# Fitting a minibinder to a DJ-1/PfpI protein

The surface covered by the binder belongs to a DJ-1/PfpI domain-containing protein from Notoacmeibacter. It combines exposed tryptophans, an aliphatic helical patch and scattered charges.

Target sequence, possibly one domain of the protein: MKLDTCRIGILTTDGFDAPALHAIRDELRLEGAEVRLLSLADRRIRGWSKDGWSKEEHVDMVLDEVVRTDFDMLVIPPGLIAVDALKGERFAINFIARFHAGGRVVAACGHAPILLSEAGIVRGRIVTGTRTIRNDLRNAGAFVRESGPRSDRQIVTSAGNRELPDFISAIADRFLVRDRELESA

Starting minibinder, 70 residues: MSKKDKFIELMNEAYQDIKKKAKDKKSVREIFAEFLDKLAKSGSSFAKYYLRGFKKLVEEEFGVKFDDLQ

Computed backbone of the complex, before any changes:
Amino acid sequence: MKLDTCRIGILTTDGFDAPALHAIRDELRLEGAEVRLLSLADRRIRGWSKDGWSKEEHVDMVLDEVVRTDFDMLVIPPGLIAVDALKGERFAINFIARFHAGGRVVAACGHAPILLSEAGIVRGRIVTGTRTIRNDLRNAGAFVRESGPRSDRQIVTSAGNRELPDFISAIADRFLVRDRELESA
Amino acid sequence: MSKKDKFIELMNEAYQDIKKKAKDKKSVREIFAEFLDKLAKSGSSFAKYYLRGFKKLVEEEFGVKFDDLQ
């Protein structure tokens, strides 16, 4: 399978976009990845959809348990409520920054790319996100595009749910390109 | 009922009321104001973590602007 050596952490909290989380997790697992749900401190979190709050999801690891080197990729799904809550959590922002500093892929969709700007990792990078965060991304020094997905070295971004299949493909492709580069070296 | 469950219940009620009853931006604001009043009376401290995100979600989804977000 394409991703059978890939270990992926999905970072979110209450208010995540439930259909988007399920699509990302399920599709990456179908490609062979080990996918774990990461969150702040609660072992149970609820998603959000057009019908309101979803059923609880079990959190595999809370952030203070996570050894960052146990993951090859960090994926931050959409969900404005969850993204805004994470933006206010210094521990989560520091985790993202340190994960990226270790040279590992960080992917973010929808409103989630704002967390990358909070982490200080978008300056000089080609990124995208939903329309309402694009000025914030520009103010953080990013080169913002209106469509995605966009891959710039270790950063993969996407604008929203209409791009979700392409976002998932871009995540997989970024890992496979890295893996082939390591084999060729 | 936990404070988290109470906040979730009030948010869902407000969101569904906006979808079902709101006719214009004024009615969205009125329903949201009712939600804020119920939330204040509930005494939930859980709201401080998620209220801002919910306000932004309502603004984006229903095309309104709440003065206290800018």
């Amino acid at each position: 399978m394409k991703l059978d050596t890939c270990r992926i952490g999905i970072l979110t909290t209450d208010g995540f976009d439930a259909p988007a989380l399920h699509a990302i997790r399920d599709e990456l697992r179908l490609e062979g990845a080990e996918v774990r749900l990461l969150s702040l401190a609660d072992r149970r979190i609820r998603g959000w959809s057009k019908d309101g709050w979803s059923k609880e999801e079990h959190v595999d690891m809370v952030l203070d348990e996570v050894v960052r080197t146990d993951f090859d990729m960090l994926v931050i799904p959409p969900g404005l409520i969850a993204v805004d809550a994470l933006k206010g959590e210094r521990f989560a922002i520091n985790f993202i920054a340190r994960f990226h500093a270790g040279g590992r892929v960080v992917a973010a969709c929808g409103h989630a790319p704002i967390l990358l700007s909070e982490a200080g990792i978008v300056r000089g990078r080609i990124v995208t996100g939903t329309r309402t965060i694009r000025n914030d991304l520009r103010n953080a020094g990013a080169f913002v595009r209106e469509s995605g997905p966009r891959s710039d070295r270790q950063i993969v971004t996407s604008a929203g749910n209409r791009e979700l299949p392409d976002f998932i493909s871009a995540i997989a492709d970024r890992f496979l390109v890295r893996d082939r580069e390591l084999e060729s070296a | 009922m936990s404070k988290k469950d109470k906040f979730i219940e009030l948010m869902n009620e407000a969101y569904q009321d906006i979808k079902k009853k709101a006719k214009d931006k004024k009615s969205v604001r009125e329903i949201f104001a009712e939600f804020l009043d119920k939330l204040a009376k509930s005494g939930s401290s859980f709201a401080k973590y998620y209220l801002r995100g919910f306000k932004k979600l309502v603004e984006e989804e229903f095309g309104v602007k709440f003065d206290d977000l800018q």

The binder's helix 1 lies along target Trp48 and Trp53 and the loop between them. Its helix 3 crosses target Leu80, Ile81 and Asp84 and reaches His111 and Thr132. Both helices touch target Asp14.

All structures and binding outcomes here are computed, and none is measured. Each design is made from, and compared with, the best so far, called the working design.

## 1. Q16N/Y50H/F54Y

Q16N/Y50H/F54Y yields a binder predicted to be looser than the start. The binder's shorter Asn16 loses the hydrogen bond to the backbone of target Asp51. Binder His50 still touches target Asp14 but gives up tyrosine's hydrogen bond there and its packing on Ile81 and Ala85. Binder Tyr54 preserves the contact with target Trp48, so lost reach at the other positions is the likelier cause.

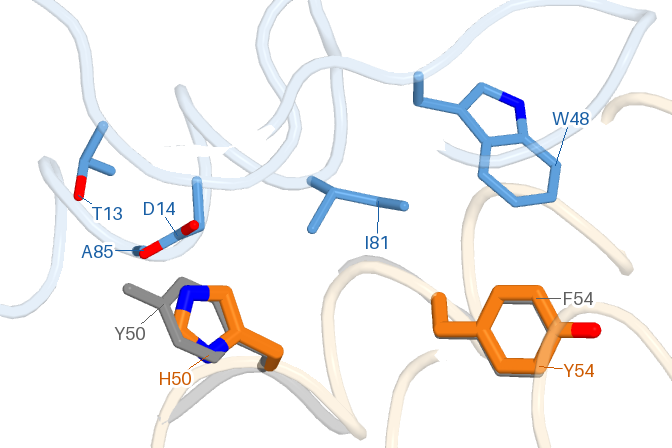
Y50H/F54Y near target Asp14, Trp48 and Ile81, with old side chains in gray, new ones in orange and target residues in blue. Here and below, any dashes link polar atoms that lie close in one sampled model; only those that persist from model to model count as bonds in the text.

## 2. R52Q/E60D

R52Q/E60D is classed as affinity-reducing in the prediction. Binder Gln52 cannot form arginine's salt bridge with target Asp84. Binder Asp60 keeps glutamate's charge but is a methylene shorter, and it loses the hydrogen bonds to target His111 and Thr132 and barely reaches Leu80. Either loss could be responsible.

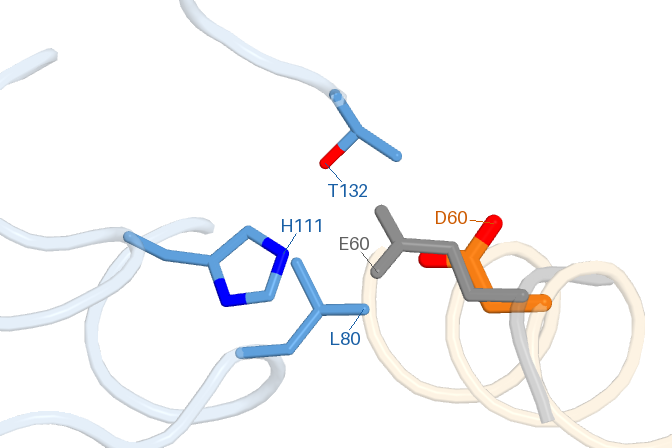
E60D beside target Leu80, His111 and Thr132.

## 3. I8A/Y15W/G53E/K56P

With I8A/Y15W/G53E/K56P in place, the binder is predicted to bind much worse. No reliable pose emerges, so only the old contacts offer clues. Binder Ala8 removes bulk that lay against target Arg46 and Trp53, and Trp15 enlarges a ring resting on target Trp48. In the binder's helix 3, Glu53 adds an acid near target Asp84, while Pro56 removes a salt bridge to it and may distort the helix.

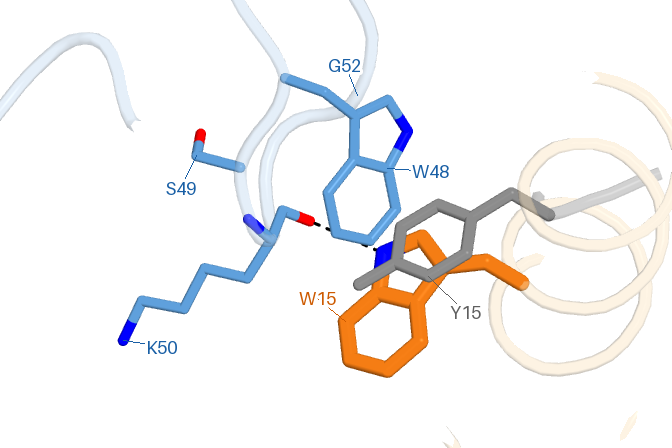
Y15W with target Trp48, Ser49, Lys50 and Gly52.

## 4. Y49N/G53K/K56I

Y49N/G53K/K56I is expected to weaken binding greatly, and its placement on the target is uncertain. Binder Tyr49 only grazed the target, whereas the backbone of Gly53 and the side chain of Lys56 both engaged target Asp84. Isoleucine cannot replace that salt bridge, and a side chain at binder position 53 may obstruct the helix's close approach, even with a complementary charge.

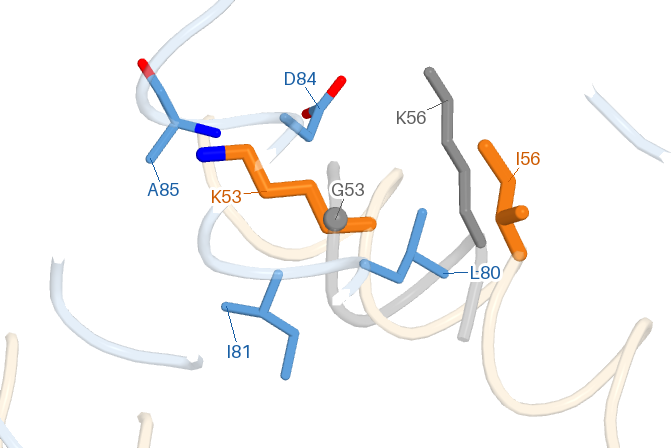
G53K/K56I near target Leu80, Ile81, Asp84 and Ala85.

## 5. Y49K/L57V

The Y49K/L57V variant is predicted to gain affinity and becomes the working design. Binder Lys49 packs on target Ala85 and forms a salt bridge with Glu89, both of which tyrosine only brushed. Binder Val57 keeps target Trp48 and Ile81 and adds Leu80. Binder Met11 also reaches target Ile81, though some helix 1 contacts lapse. Either mutation, or the resulting adjustment in fit, could supply the gain.

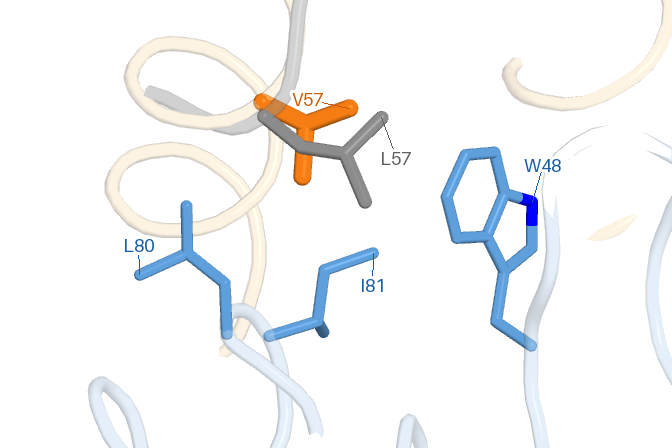
L57V among target Trp48, Leu80 and Ile81.

## 6. V57L/E60N

V57L/E60N gives a looser predicted binder than the working design. Binder Leu57 loses target Leu80, and Met11 slips off target Trp48 and Ile81. Binder Asn60, like aspartate before it, fails to make the hydrogen bonds to target His111 and Thr132, which suggests that glutamate's length matters.

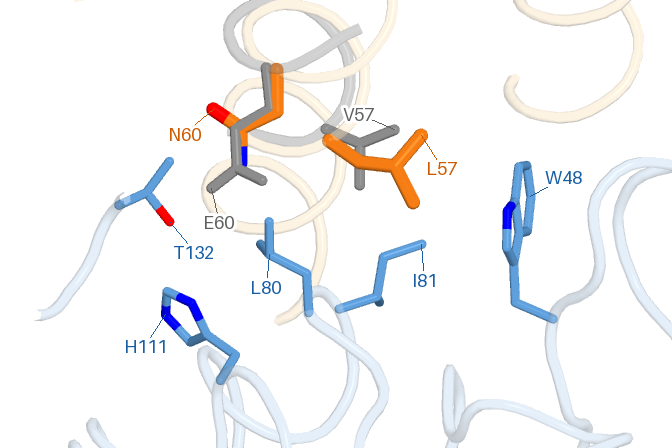
V57L/E60N with target Trp48, Leu80, Ile81, His111 and Thr132.

## 7. F46Y/Y50E

For F46Y/Y50E, the predicted effect is reduced affinity. Binder position 46 has little contact with the target in either form. Binder Tyr50, however, hydrogen-bonded to target Thr13 and Asp14 and packed on Ile81 and Ala85. Its replacement touches target Trp53 instead and sets a negative charge beside Asp14, probably a poor exchange.

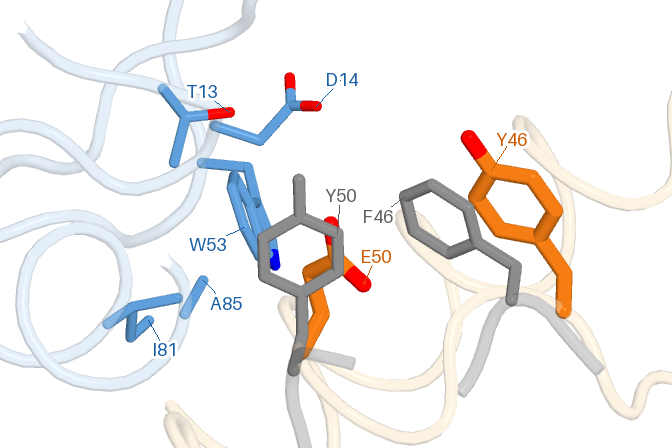
F46Y/Y50E near target Thr13, Asp14, Trp53, Ile81 and Ala85.

## 8. I8A/M11E/K49Y

Carrying I8A/M11E/K49Y, the binder is expected to bind far worse, and no pose can be trusted. Binder Ile8 and Met11 both covered target Trp53, with Met11 also touching Trp48 and Ile81. A methyl group and a carboxylate probably suit this hydrophobic surface poorly. Restoring binder Tyr49 also removes the partner for target Glu89's salt bridge.

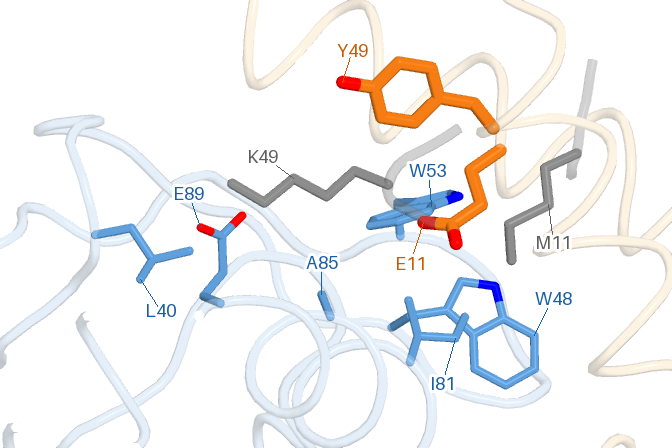
M11E/K49Y laid onto the earlier design's pose, with target Trp48, Trp53, Ile81, Ala85 and Glu89.

## 9. I8F/K20D/V57L

I8F/K20D/V57L is expected to leave binding about as it is, so the working design stays. Binder Phe8 extends the packing from target Trp53 to Asp14 and Arg46. Meanwhile, binder Leu57 loses target Ile81, and Lys49 loses Ala85 and Glu89 on the target. Binder position 20 makes no lasting contact either way. Gains and losses may cancel.

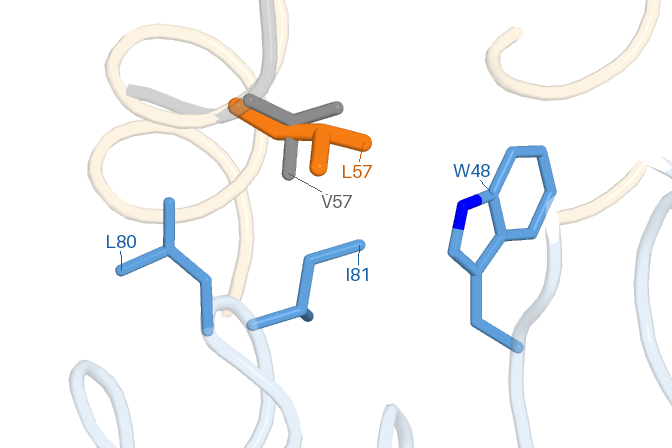
V57L beside target Trp48, Leu80 and Ile81.

## 10. K4L/M11Q/K19Y/K56E

The K4L/M11Q/K19Y/K56E variant is predicted to lose a great deal of affinity. Binder Leu4 abandons the salt bridge to target Asp14, and binder Glu56 turns attraction to target Asp84 into likely repulsion. The binder's polar Gln11 retains target Trp53 but loses Trp48 and Ile81. Binder position 19, already marginal, loses touch altogether. Lost charge pairing and lost packing may both contribute.

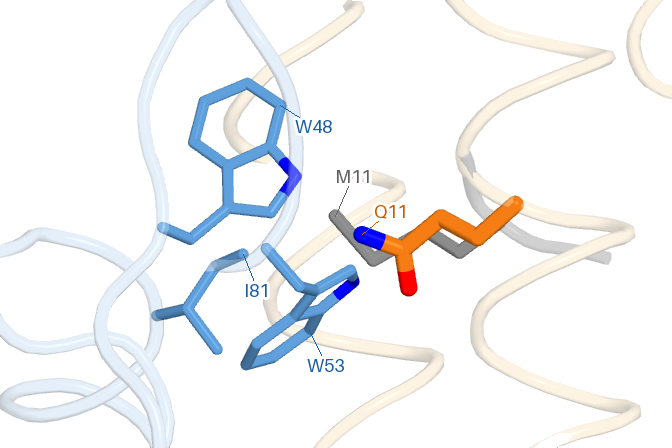
M11Q with target Trp48, Trp53 and Ile81.

## 11. K49E/Y50L/F54V

K49E/Y50L/F54V yields a looser binder in the model. Binder Glu49 faces target Glu89 with a like charge. Binder Leu50 has no hydroxyl for target Thr13 and Asp14 and no longer reaches Ile81 or Ala85. Binder Val54 does pack on target Ile81, but apparently not well enough to compensate.

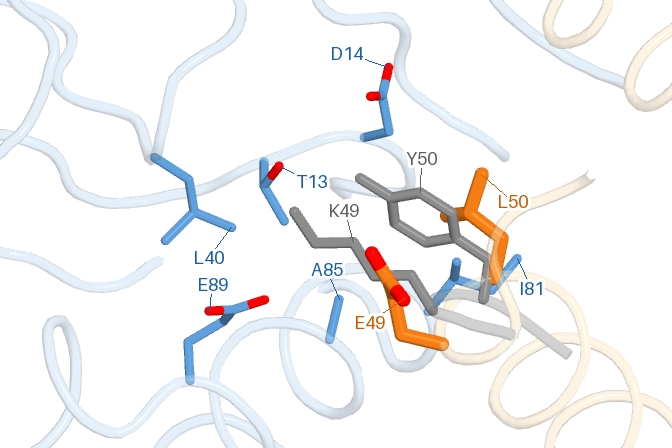
K49E/Y50L near target Thr13, Asp14, Ile81, Ala85 and Glu89.

## 12. I8F/N12Q/K49I

I8F/N12Q/K49I is classed as affinity-enhancing in the prediction and becomes the working design. Binder Phe8 again spreads over target Asp14, Arg46 and Trp53. Binder Gln12 reaches farther than asparagine, hydrogen-bonding to target Trp48 and packing on Gly52. Binder Lys4 and Asp5 gain salt bridges to target Asp42 and Arg46, respectively.

Binder Ile49 gives up the bridge to target Glu89, so that pairing is dispensable here. The gain probably comes from helix 1, though no single mutation can be credited.

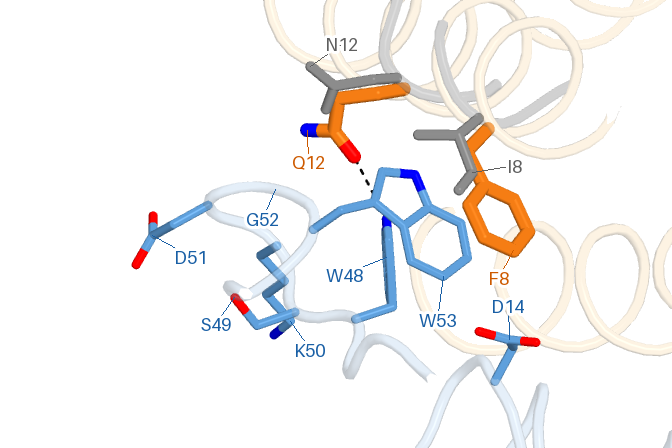
I8F/N12Q along target Asp14 and the stretch from Trp48 to Trp53.

## 13. M11A/Y50W/G53L/E60D

With M11A/Y50W/G53L/E60D, the binder is modelled as binding much worse, with no dependable pose. Binder Ala11 and Asp60 shorten side chains that reached the target's tryptophans and His111, respectively. Binder Trp50 removes the hydroxyl beside target Asp14, and Leu53 adds bulk where glycine approached target Asp84. Gaps and crowding are both plausible causes.

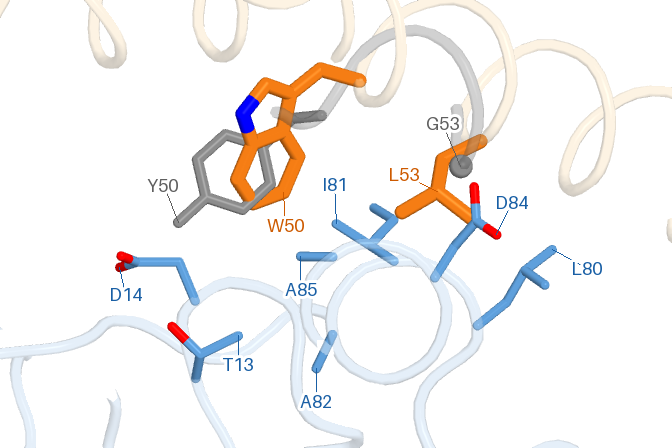
Y50W/G53L near target Asp14, Leu80, Ile81, Asp84 and Ala85.

## 14. Y15F/I49A

Y15F/I49A is expected to weaken binding. Binder Phe15 packs on target Trp48 and Lys50 just as tyrosine did, and binder position 49 still only skims target Ala85. Elsewhere, binder Glu60 loses its packing on target Leu80 and His111. The contacts at the mutated positions do not explain the result.

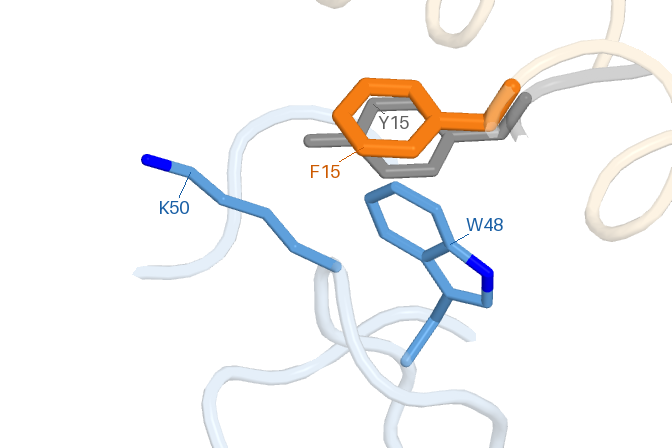
Y15F against target Trp48 and Lys50.

## 15. R52N/V57Y/V58I/F66L

The R52N/V57Y/V58I/F66L variant is predicted to gain affinity and becomes the working design. Binder Asn52 replaces the salt bridge to target Asp84 with a hydrogen bond and removes a positive charge near target Lys87. Glutamine barely touched that aspartate in design 2, so amide geometry may matter.

Binder Tyr57 trades packing on target Leu80 and Ile81 for a hydrogen bond to Trp48, on which it still rests. Binder Gln12 gains hydrogen bonds to the backbone of target Asp51 and Trp53, while Lys4 and Asp5 lose some contacts. Binder positions 58 and 66 have no steady target contact, so any effect is probably indirect. The individual contributions remain unresolved.

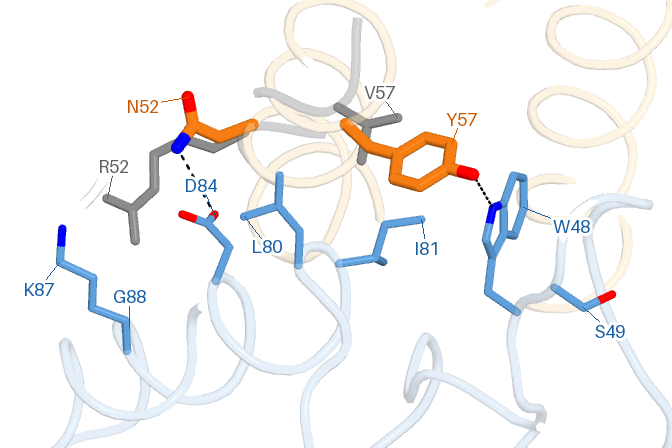
R52N/V57Y with target Trp48, Leu80, Ile81, Asp84 and Lys87.

## What this target wants from a binder

Design 15 is the best overall, with a confidently modelled interface and far better predicted binding than the start. Relative to the start, it carries I8F/N12Q/Y49I/R52N/L57Y/V58I/F66L.

Final sequence: MSKKDKFFELMQEAYQDIKKKAKDKKSVREIFAEFLDKLAKSGSSFAKIYLNGFKKYIEEEFGVKLDDLQ

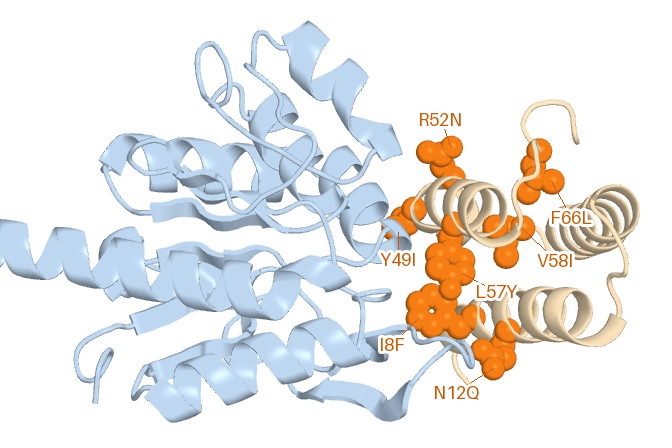
The final complex, with the target in pale blue, the binder in pale orange and side chains that differ from the start as orange spheres.

The predictions favor covering target Trp48 and Trp53 with large hydrophobic or aromatic side chains: binder Phe8, Met11, Tyr15, Phe54 and Tyr57. Binder Gln12, Gln16 and Lys19 have the length to hydrogen-bond to the target backbone from Lys50 to Trp53.

Around the target's acids, they favor binder Lys4 and Tyr50 at Asp14, and Asn52, Gly53 and Lys56 at Asp84. Binder Glu60 supplies the reach for target His111 and Thr132. Binder positions 49 and 57 each accept quite different side chains in improved designs.

The predictions disfavor acids facing target Asp14, Asp84 or Glu89. They also disfavor, in the binder, alanine at 8, small or polar residues at 11, any tested replacement of Tyr50, Gly53 or Lys56, and a shorter side chain at 60. Because the mutations always come in groups, these single-position preferences remain inferences.